The target was a bacterial acyltransferase, or possibly one domain of it.

Target sequence: MIDKGAELVIGDNVELRRNLEIRVHQSSKVEIQSNVRLDRGVRILSTNSATILLEEGVRVGLYSVLNGGDSIKVGRKSLISGFVYLQTSMHGFKNKEVEVQAQGYEHAPVRLESDCWLGTHVVVLPGVTLGKGVVVGSNAVVSKSVEEYKVVGGIPAKEIKERG

Its binding site spread across strands and adjoining loops. It offered aromatic residues such as Y63, F83 and Y85, a nonpolar stretch including V123, V141 and I155, and the arginines R18, R40 and R43. The binder was a 68-residue miniprotein with three helices.

Starting binder sequence: GFDDEFFGDDLDPEELKQMFQQTIKALEQYVKETENEEERENLKAIIEDIKEHMEEMIEEFEEEEAEQ

In silico complex, binder last:
Amino acid sequence: MIDKGAELVIGDNVELRRNLEIRVHQSSKVEIQSNVRLDRGVRILSTNSATILLEEGVRVGLYSVLNGGDSIKVGRKSLISGFVYLQTSMHGFKNKEVEVQAQGYEHAPVRLESDCWLGTHVVVLPGVTLGKGVVVGSNAVVSKSVEEYKVVGGIPAKEIKERG
Amino acid sequence: GFDDEFFGDDLDPEELKQMFQQTIKALEQYVKETENEEERENLKAIIEDIKEHMEEMIEEFEEEEAEQ
Repeated sequence: MIDKGAELVIGDNVELRRNLEIRVHQSSKVEIQSNVRLDRGVRILSTNSATILLEEGVRVGLYSVLNGGDSIKVGRKSLISGFVYLQTSMHGFKNKEVEVQAQGYEHAPVRLESDCWLGTHVVVLPGVTLGKGVVVGSNAVVSKSVEEYKVVGGIPAKEIKERG
Repeated sequence: GFDDEFFGDDLDPEELKQMFQQTIKALEQYVKETENEEERENLKAIIEDIKEHMEEMIEEFEEEEAEQ
């Protein structure tokens, strides 16, 4: 589903498996560059004025969700396994210093640089950037940005080691 | 792998539900283990949005199966 003000761009040699869903709402954009593979059941949701960019050679595994209330970038050749959730929205009744009626959705982008690898069932929370070559172990919840070439895991994700 | 080979084309609704629930359990564990009260409340709000979306996806999948 694509709203009138929204844009979907799909590059060459993109593989789209069945039960995949792409929703591009409002004035947002989804760009899927060449050689990207989106597996069965993947959900890509773009709203507001966000941009979801899947760079060349990215693979996204079964039933993973890219929830783009703010922008999401997945850098070249990054590998997202199945049942991963990238979240950019925060449901609002923030802290006690803010009146309930002033609450609404807040958003922060999620960025994966090139050559990242996310294991299955990883959740990446709003505002997180994963540097180049970051590896995230399965079942991790990533709440803070990770420097390039680190291996992280656990809940919340913490550094285990550096890549090779 | 990433391909259908791991789950094939015959993933049943109960298996799909269990896979989403695994992610929900991880989020709930994170909330329980977060000691700072302000940080925990912020996490609860984010996590509730994710849980609601996943539960909607499970319902959508179950409705599709029932209509077949």

All structures and binding effects described here were computed, and none was measured. Each trial made its swaps in the best design so far.

## Trial 1: F20L and E38K

With F20L and E38K introduced, the predicted affinity of the binder for the target held steady. In helix 2, F20 had rested against the target's Y63 and F83, whereas leucine reached only F83. Position 38, in helix 3, made no lasting contact with either charge. A smaller nonpolar side chain thus seemed adequate at position 20. Neither swap was kept.

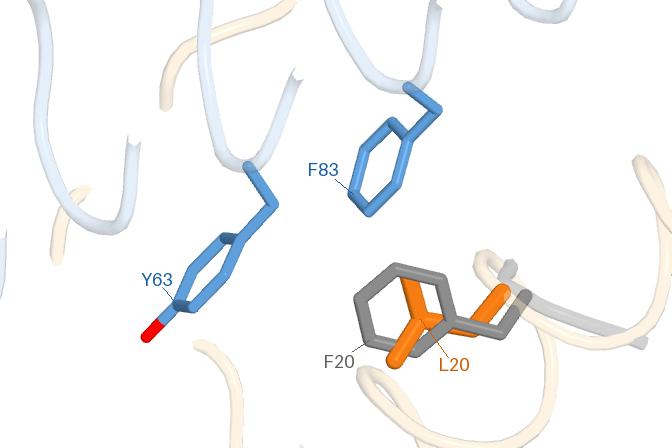
F20L beside the target's Y63 and F83, with the old side chain gray, the new one orange and target residues blue. Dashes in these pictures mark polar contacts in a single prediction; a bond that most other predictions lack is treated as absent in the text.

## Trial 2: L16E and L43M

Per the model, L16E with L43M probably impaired recognition of the target. L16, in helix 2, had lain against the target's Y63 and F83. Glutamate gave these up for a salt bridge to the target's R40, and the binder shifted. In helix 3, M43 made fuller contact with the target's L125. The likelier cost was replacing a nonpolar side chain beside aromatic rings with a charge that prefers water. Both swaps were dropped.

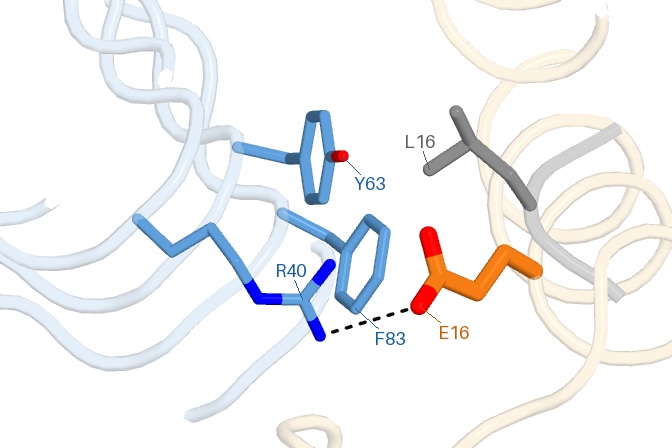
L16E with the target's R40, Y63 and F83.

## Trial 3: D4P and A26L

Introducing D4P and A26L gave no shift in predicted binding. Proline in helix 1 removed a salt bridge to the target's R17, along with a possible repulsion from its D39. In helix 2, leucine settled against the target's H121, N139 and I155, where alanine had made only faint contact. Gains and losses may have cancelled, and the pair was set aside.

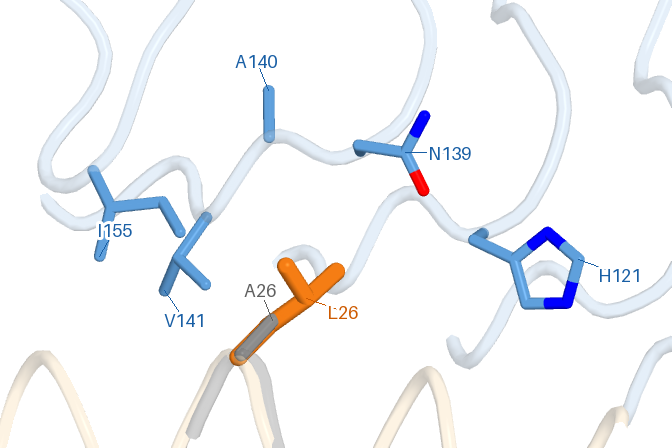
A26L near the target's H121, N139, V141 and I155.

## Trial 4: I50K and M54E

With I50K and M54E included, the binder was expected to underperform the best design so far. Both helix 3 residues had covered the target's Y85, and I50 also met its Q87. Lysine retained only Y85, while glutamate lost contact. The binder moved, and its H53 no longer hydrogen-bonded to Y85. Two charges probably suited this ring poorly, though their effects could not be separated. Neither was kept.

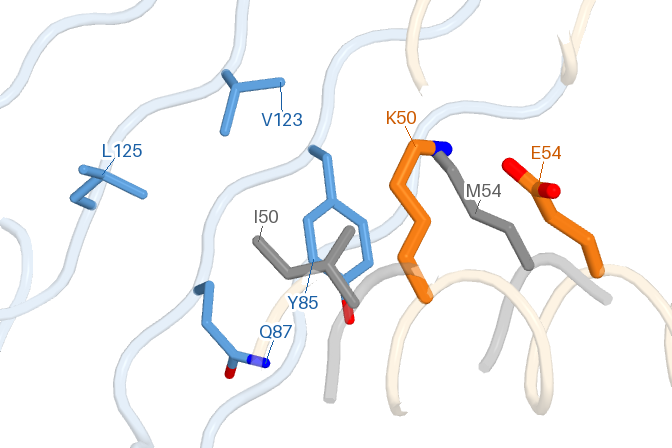
I50K and M54E with the target's Y85, Q87, V123 and L125.

## Trial 5: Q29Y and Y30S

Once Q29Y and Y30S were introduced, the computed affinity stayed level. In helix 2, Y30 had spanned the target's V141, S143, I155 and P156 and hydrogen-bonded to S143; serine kept only V141. The new Y29 leaned on I155, however, and the binder's E38 gained a salt bridge to the target's K94. Such gains may have masked the loss of the ring at position 30. The pair was not retained.

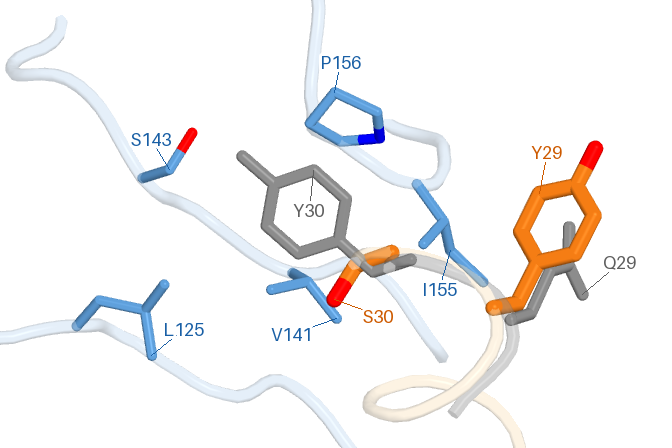
Q29Y and Y30S near the target's L125, V141, S143, I155 and P156.

## Trial 6: F20V and L27Y

According to the model, F20V with L27Y probably impaired recognition severely. In helix 2, F20 had met the target's Y63 and F83, and L27 its V123 and V141. The variant could not be placed reliably, so its contacts were unknown. Valine may have been too short where leucine had sufficed, or tyrosine too bulky for the space beside the target's valines. Both swaps were discarded.

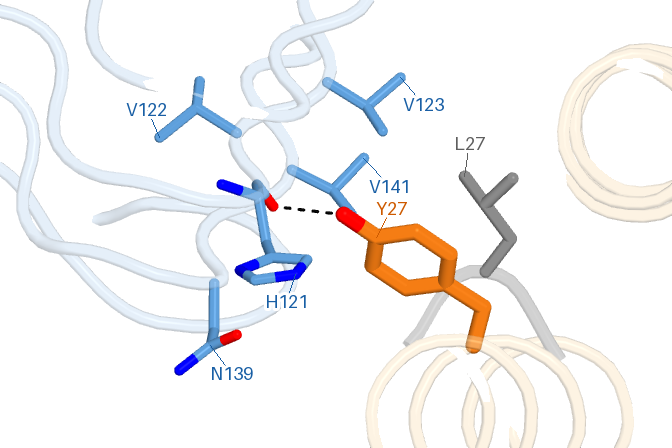
L27Y with the target's H121, V123, N139 and V141.

## Trial 7: D4E and F61Y

Making D4E and F61Y brought no real change in modelled binding. In helix 1, the longer acid formed its salt bridge with the target's R37 instead of R17. In helix 3, F61 had grazed the target's Y63, whereas tyrosine lay against its R40. Exchanging partners offered no evident advantage, and the swaps were left out.

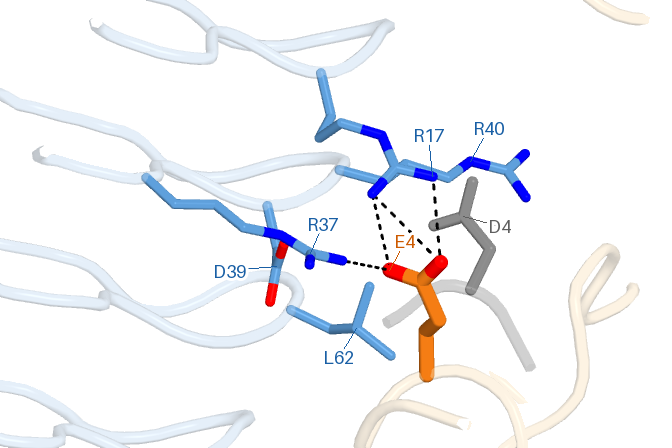
D4E among the target's R17, R37, D39, R40 and L62.

## Trial 8: D3F and I50M

When it carried D3F and I50M, the binder was predicted to outbind the best design so far. Position 3, in helix 1, made no stable contact before or after. M50 stayed on the target's Y85 but lost Q87. Elsewhere, the binder's T23, L43 and F61 gained contacts with the target's H121, L125 and R40, respectively, while backbone hydrogen bonds from its first loop disappeared. Flexible, nonpolar methionine may have let the helices settle differently, but the contacts singled out neither swap. Both were carried forward.

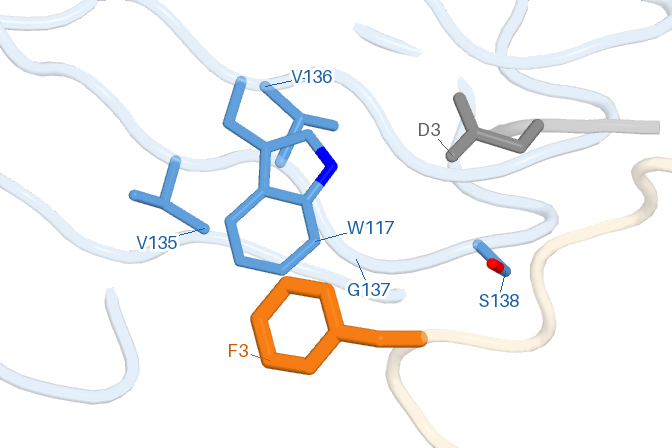
D3F near the target's W117 and V135 to S138, with the old binder laid onto the new pose.

## Trial 9: F3Y and E41D

With F3Y and E41D in place, the predicted affinity was essentially unchanged. Tyrosine reached the target's S81 and T120, which phenylalanine had not engaged. Position 41, in helix 3, stayed clear of the target, and the binder's E65 lost a salt bridge to the target's R40. The added helix 1 contact brought no net benefit, so neither swap was kept.

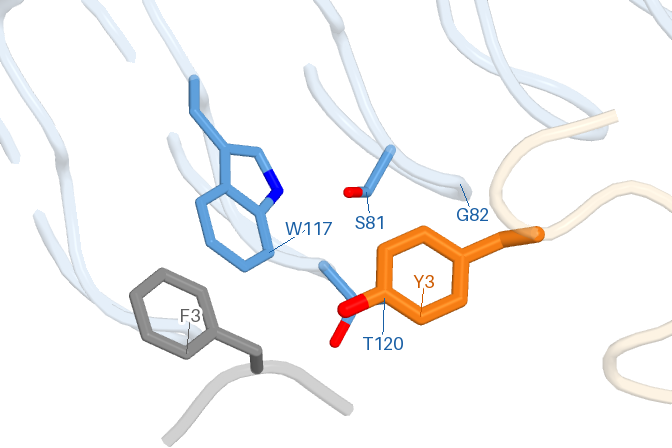
F3Y near the target's S81, G82, W117 and T120, with the old binder laid onto the new pose.

## Trial 10: A26G and Q68L

In the model, A26G and Q68L probably left recognition intact. Glycine, like alanine, only brushed the target's V141 and I155, and it lost a faint contact with N139. The binder's last residue skimmed the target's R18 as either glutamine or leucine. Little contact was at stake at either position, and the pair was not adopted.

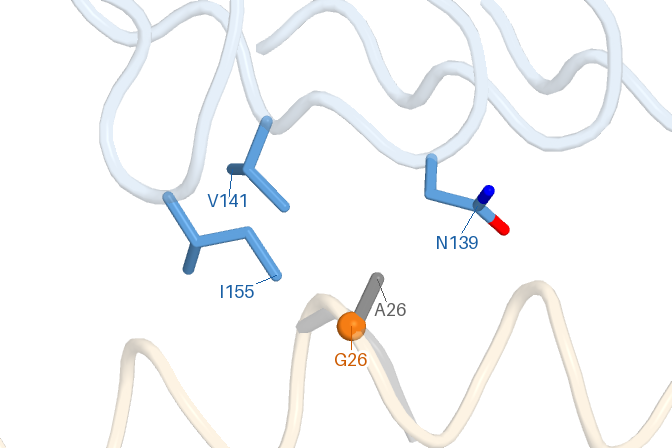
A26G beside the target's N139, V141 and I155.

## Trial 11: E5Y and E60A

Introducing E5Y and E60A produced no shift in expected binding. Tyrosine in helix 1 just reached the target's T120, where glutamate had made no lasting contact. In helix 3, alanine removed both a salt bridge to the target's R43 and an unfavorable approach to its E21. That attraction and repulsion may have roughly balanced. Neither swap was retained.

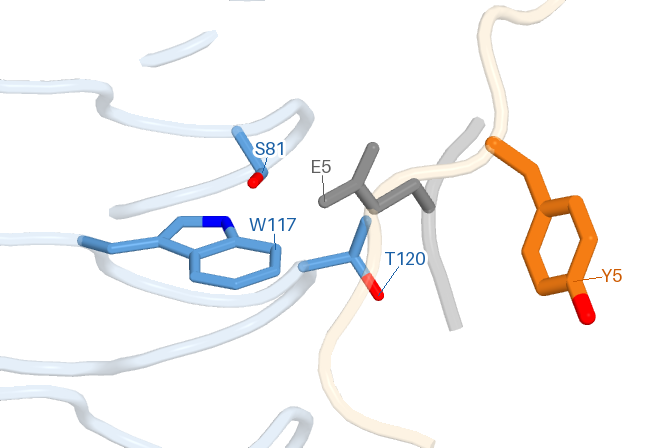
E5Y near the target's S81, W117 and T120.

## Trial 12: M19H and L43V

With M19H and L43V included, the binder was predicted to surpass the best design so far. In helix 2, M19 had contacted the target's F83 and H121, with a backbone hydrogen bond to the latter. Histidine kept F83 and also hydrogen-bonded to H121; its polar ring plausibly suited this mixed surface. V43 drew back from the target's L125, while the binder's L11, Q22 and L27 picked up the target's Y63, N139 and V141, respectively. The gain belonged to the pair, and both were carried forward.

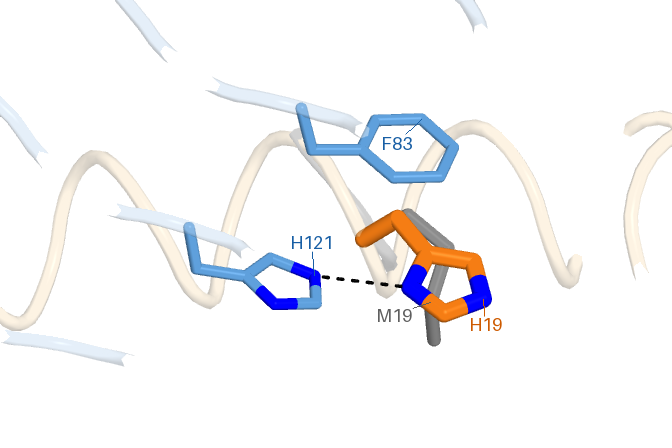
M19H with the target's F83 and H121.

## Trial 13: A26G and E65D

After A26G and E65D were introduced, the computed affinity held steady. Glycine again kept only light contact with the target's V141 and I155, and the binder's Q22 eased away from the target's N139. Neither acid at position 65, in helix 3, engaged the target consistently. Position 26 appeared tolerant, having accepted both leucine and glycine. The swaps were set aside.

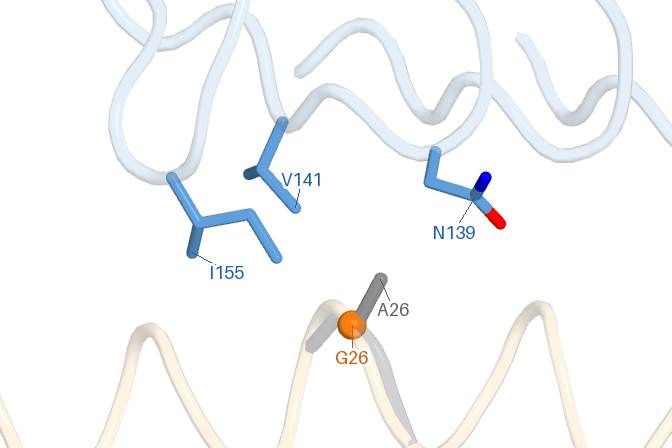
A26G near the target's N139, V141 and I155.

## Trial 14: D49Q and E60D

Per the model, D49Q with E60D probably enhanced recognition of the target. In helix 3, D49 had hydrogen-bonded to the target's Y105, whereas glutamine bonded to its N67 and Q87. D60 preserved both the salt bridge to the target's R43 and the proximity to E21. The longer amide at position 49, able to donate and accept hydrogen bonds, was a plausible source of the gain, although it was not tested alone. Both swaps were carried forward.

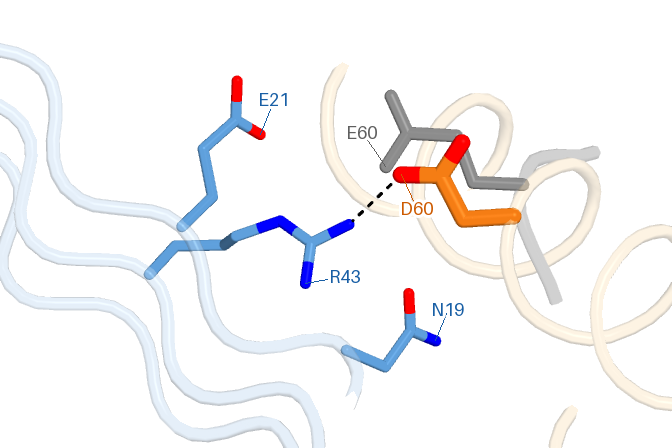
E60D with the target's N19, E21 and R43.

## Trial 15: L11W and E64N

Introducing L11W and E64N led to a decline in predicted binding. In the first loop, tryptophan spread over the target's R40, L62 and F83, where leucine had merely grazed F83. In helix 3, asparagine surrendered the salt bridges of E64 to the target's R18 and R40, leaving a hydrogen bond to N19. The lost charge may explain the decline, but the bulky tryptophan may also have disturbed the binder's F61, which left the target's Y63. Both were dropped.

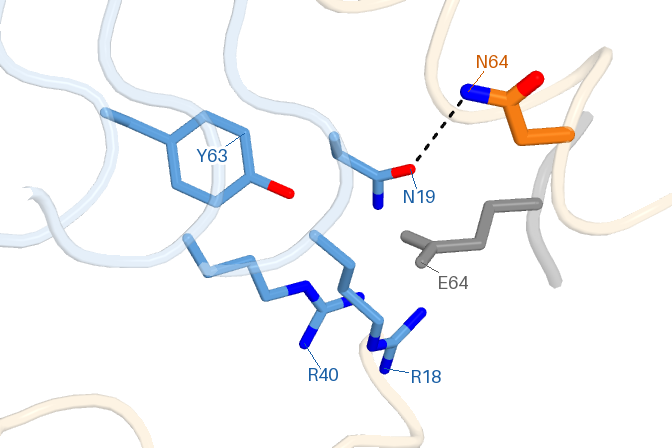
E64N among the target's R18, N19, R40 and Y63.

## Trial 16: E33L and V43M

With E33L and V43M present, the binder was expected to track the best design so far closely. Leucine in helix 2 and methionine in helix 3 made firmer contact with the target's I155 and L125, respectively, but the binder's L27 lost the target's V141. Extra nonpolar bulk may simply have redistributed contact. This neutral result with M43 also pointed toward L16E as the liability in trial 2. Neither swap was kept.

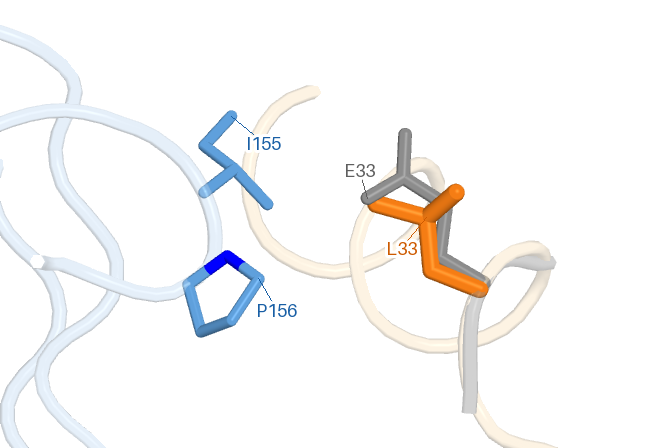
E33L beside the target's I155 and P156.

## Trial 17: E41K and H53I

With E41K and H53I introduced, the predicted affinity remained about the same. Position 41 still made no lasting contact. In helix 3, H53 had touched the target's L45 and hydrogen-bonded to Y85, whereas isoleucine rested on its V65. The binder's Q49 lost its bond to the target's N67, while its F2 gained contacts around the target's S138, V151 and I160, perhaps compensating. The pair was not adopted.

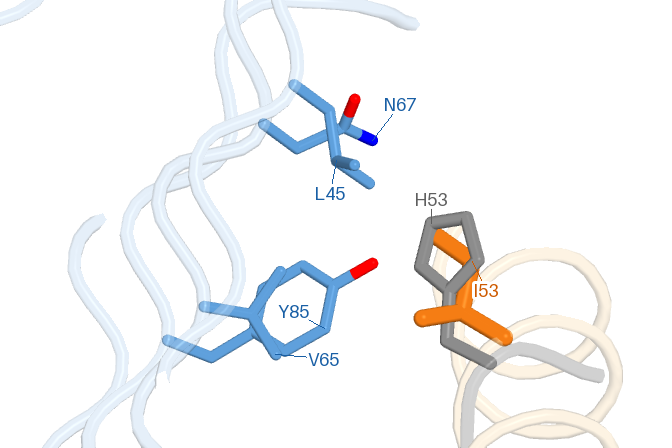
H53I with the target's L45, V65, N67 and Y85.

## The final design

The best design overall came from trial 14 and carried D3F, M19H, L43V, D49Q, I50M and E60D. It was predicted to bind far better than the starting design, with a confidently modelled interface.

Final binder sequence: GFFDEFFGDDLDPEELKQHFQQTIKALEQYVKETENEEERENVKAIIEQMKEHMEEMIEDFEEEEAEQ

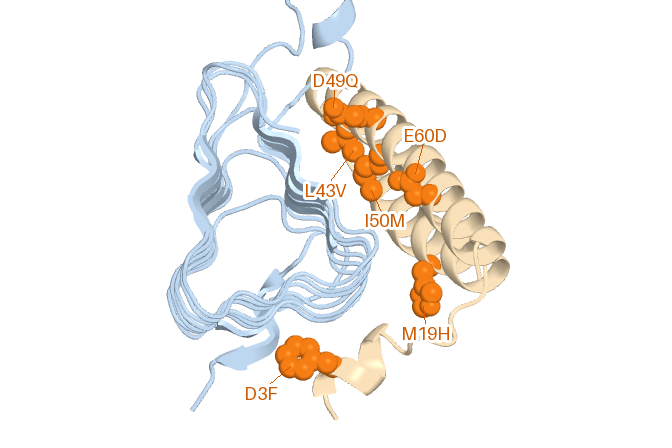
The final complex, with the target pale blue, the binder pale orange and side chains that differ from the start as orange spheres.

## What the target wanted

The predictions favored nonpolar cover for the target's aromatic residues. Binder positions 16 and 20 supplied it at Y63 and F83, with leucine or phenylalanine acceptable at 20. Methionines at binder positions 50 and 57 covered the target's Y85 and Y63, respectively. The binder's L27 and Y30 occupied the target's stretch around V141, although Y30 could be lost when a tyrosine was added at 29.

Around these patches, the predictions favored matched polar groups: histidine at binder position 19 for the target's H121, glutamine at 49 for its N67 and Q87, and glutamate at 64 for its R18 and R40. Binder positions 4, 26 and 41 appeared permissive, and added contact alone did not ensure a predicted gain.

The predictions argued against charges at binder position 16 or at 50 and 54 together, and against combining F20V with L27Y or L11W with E64N. Because every trial changed two residues, the evidence for any single position remained an inference.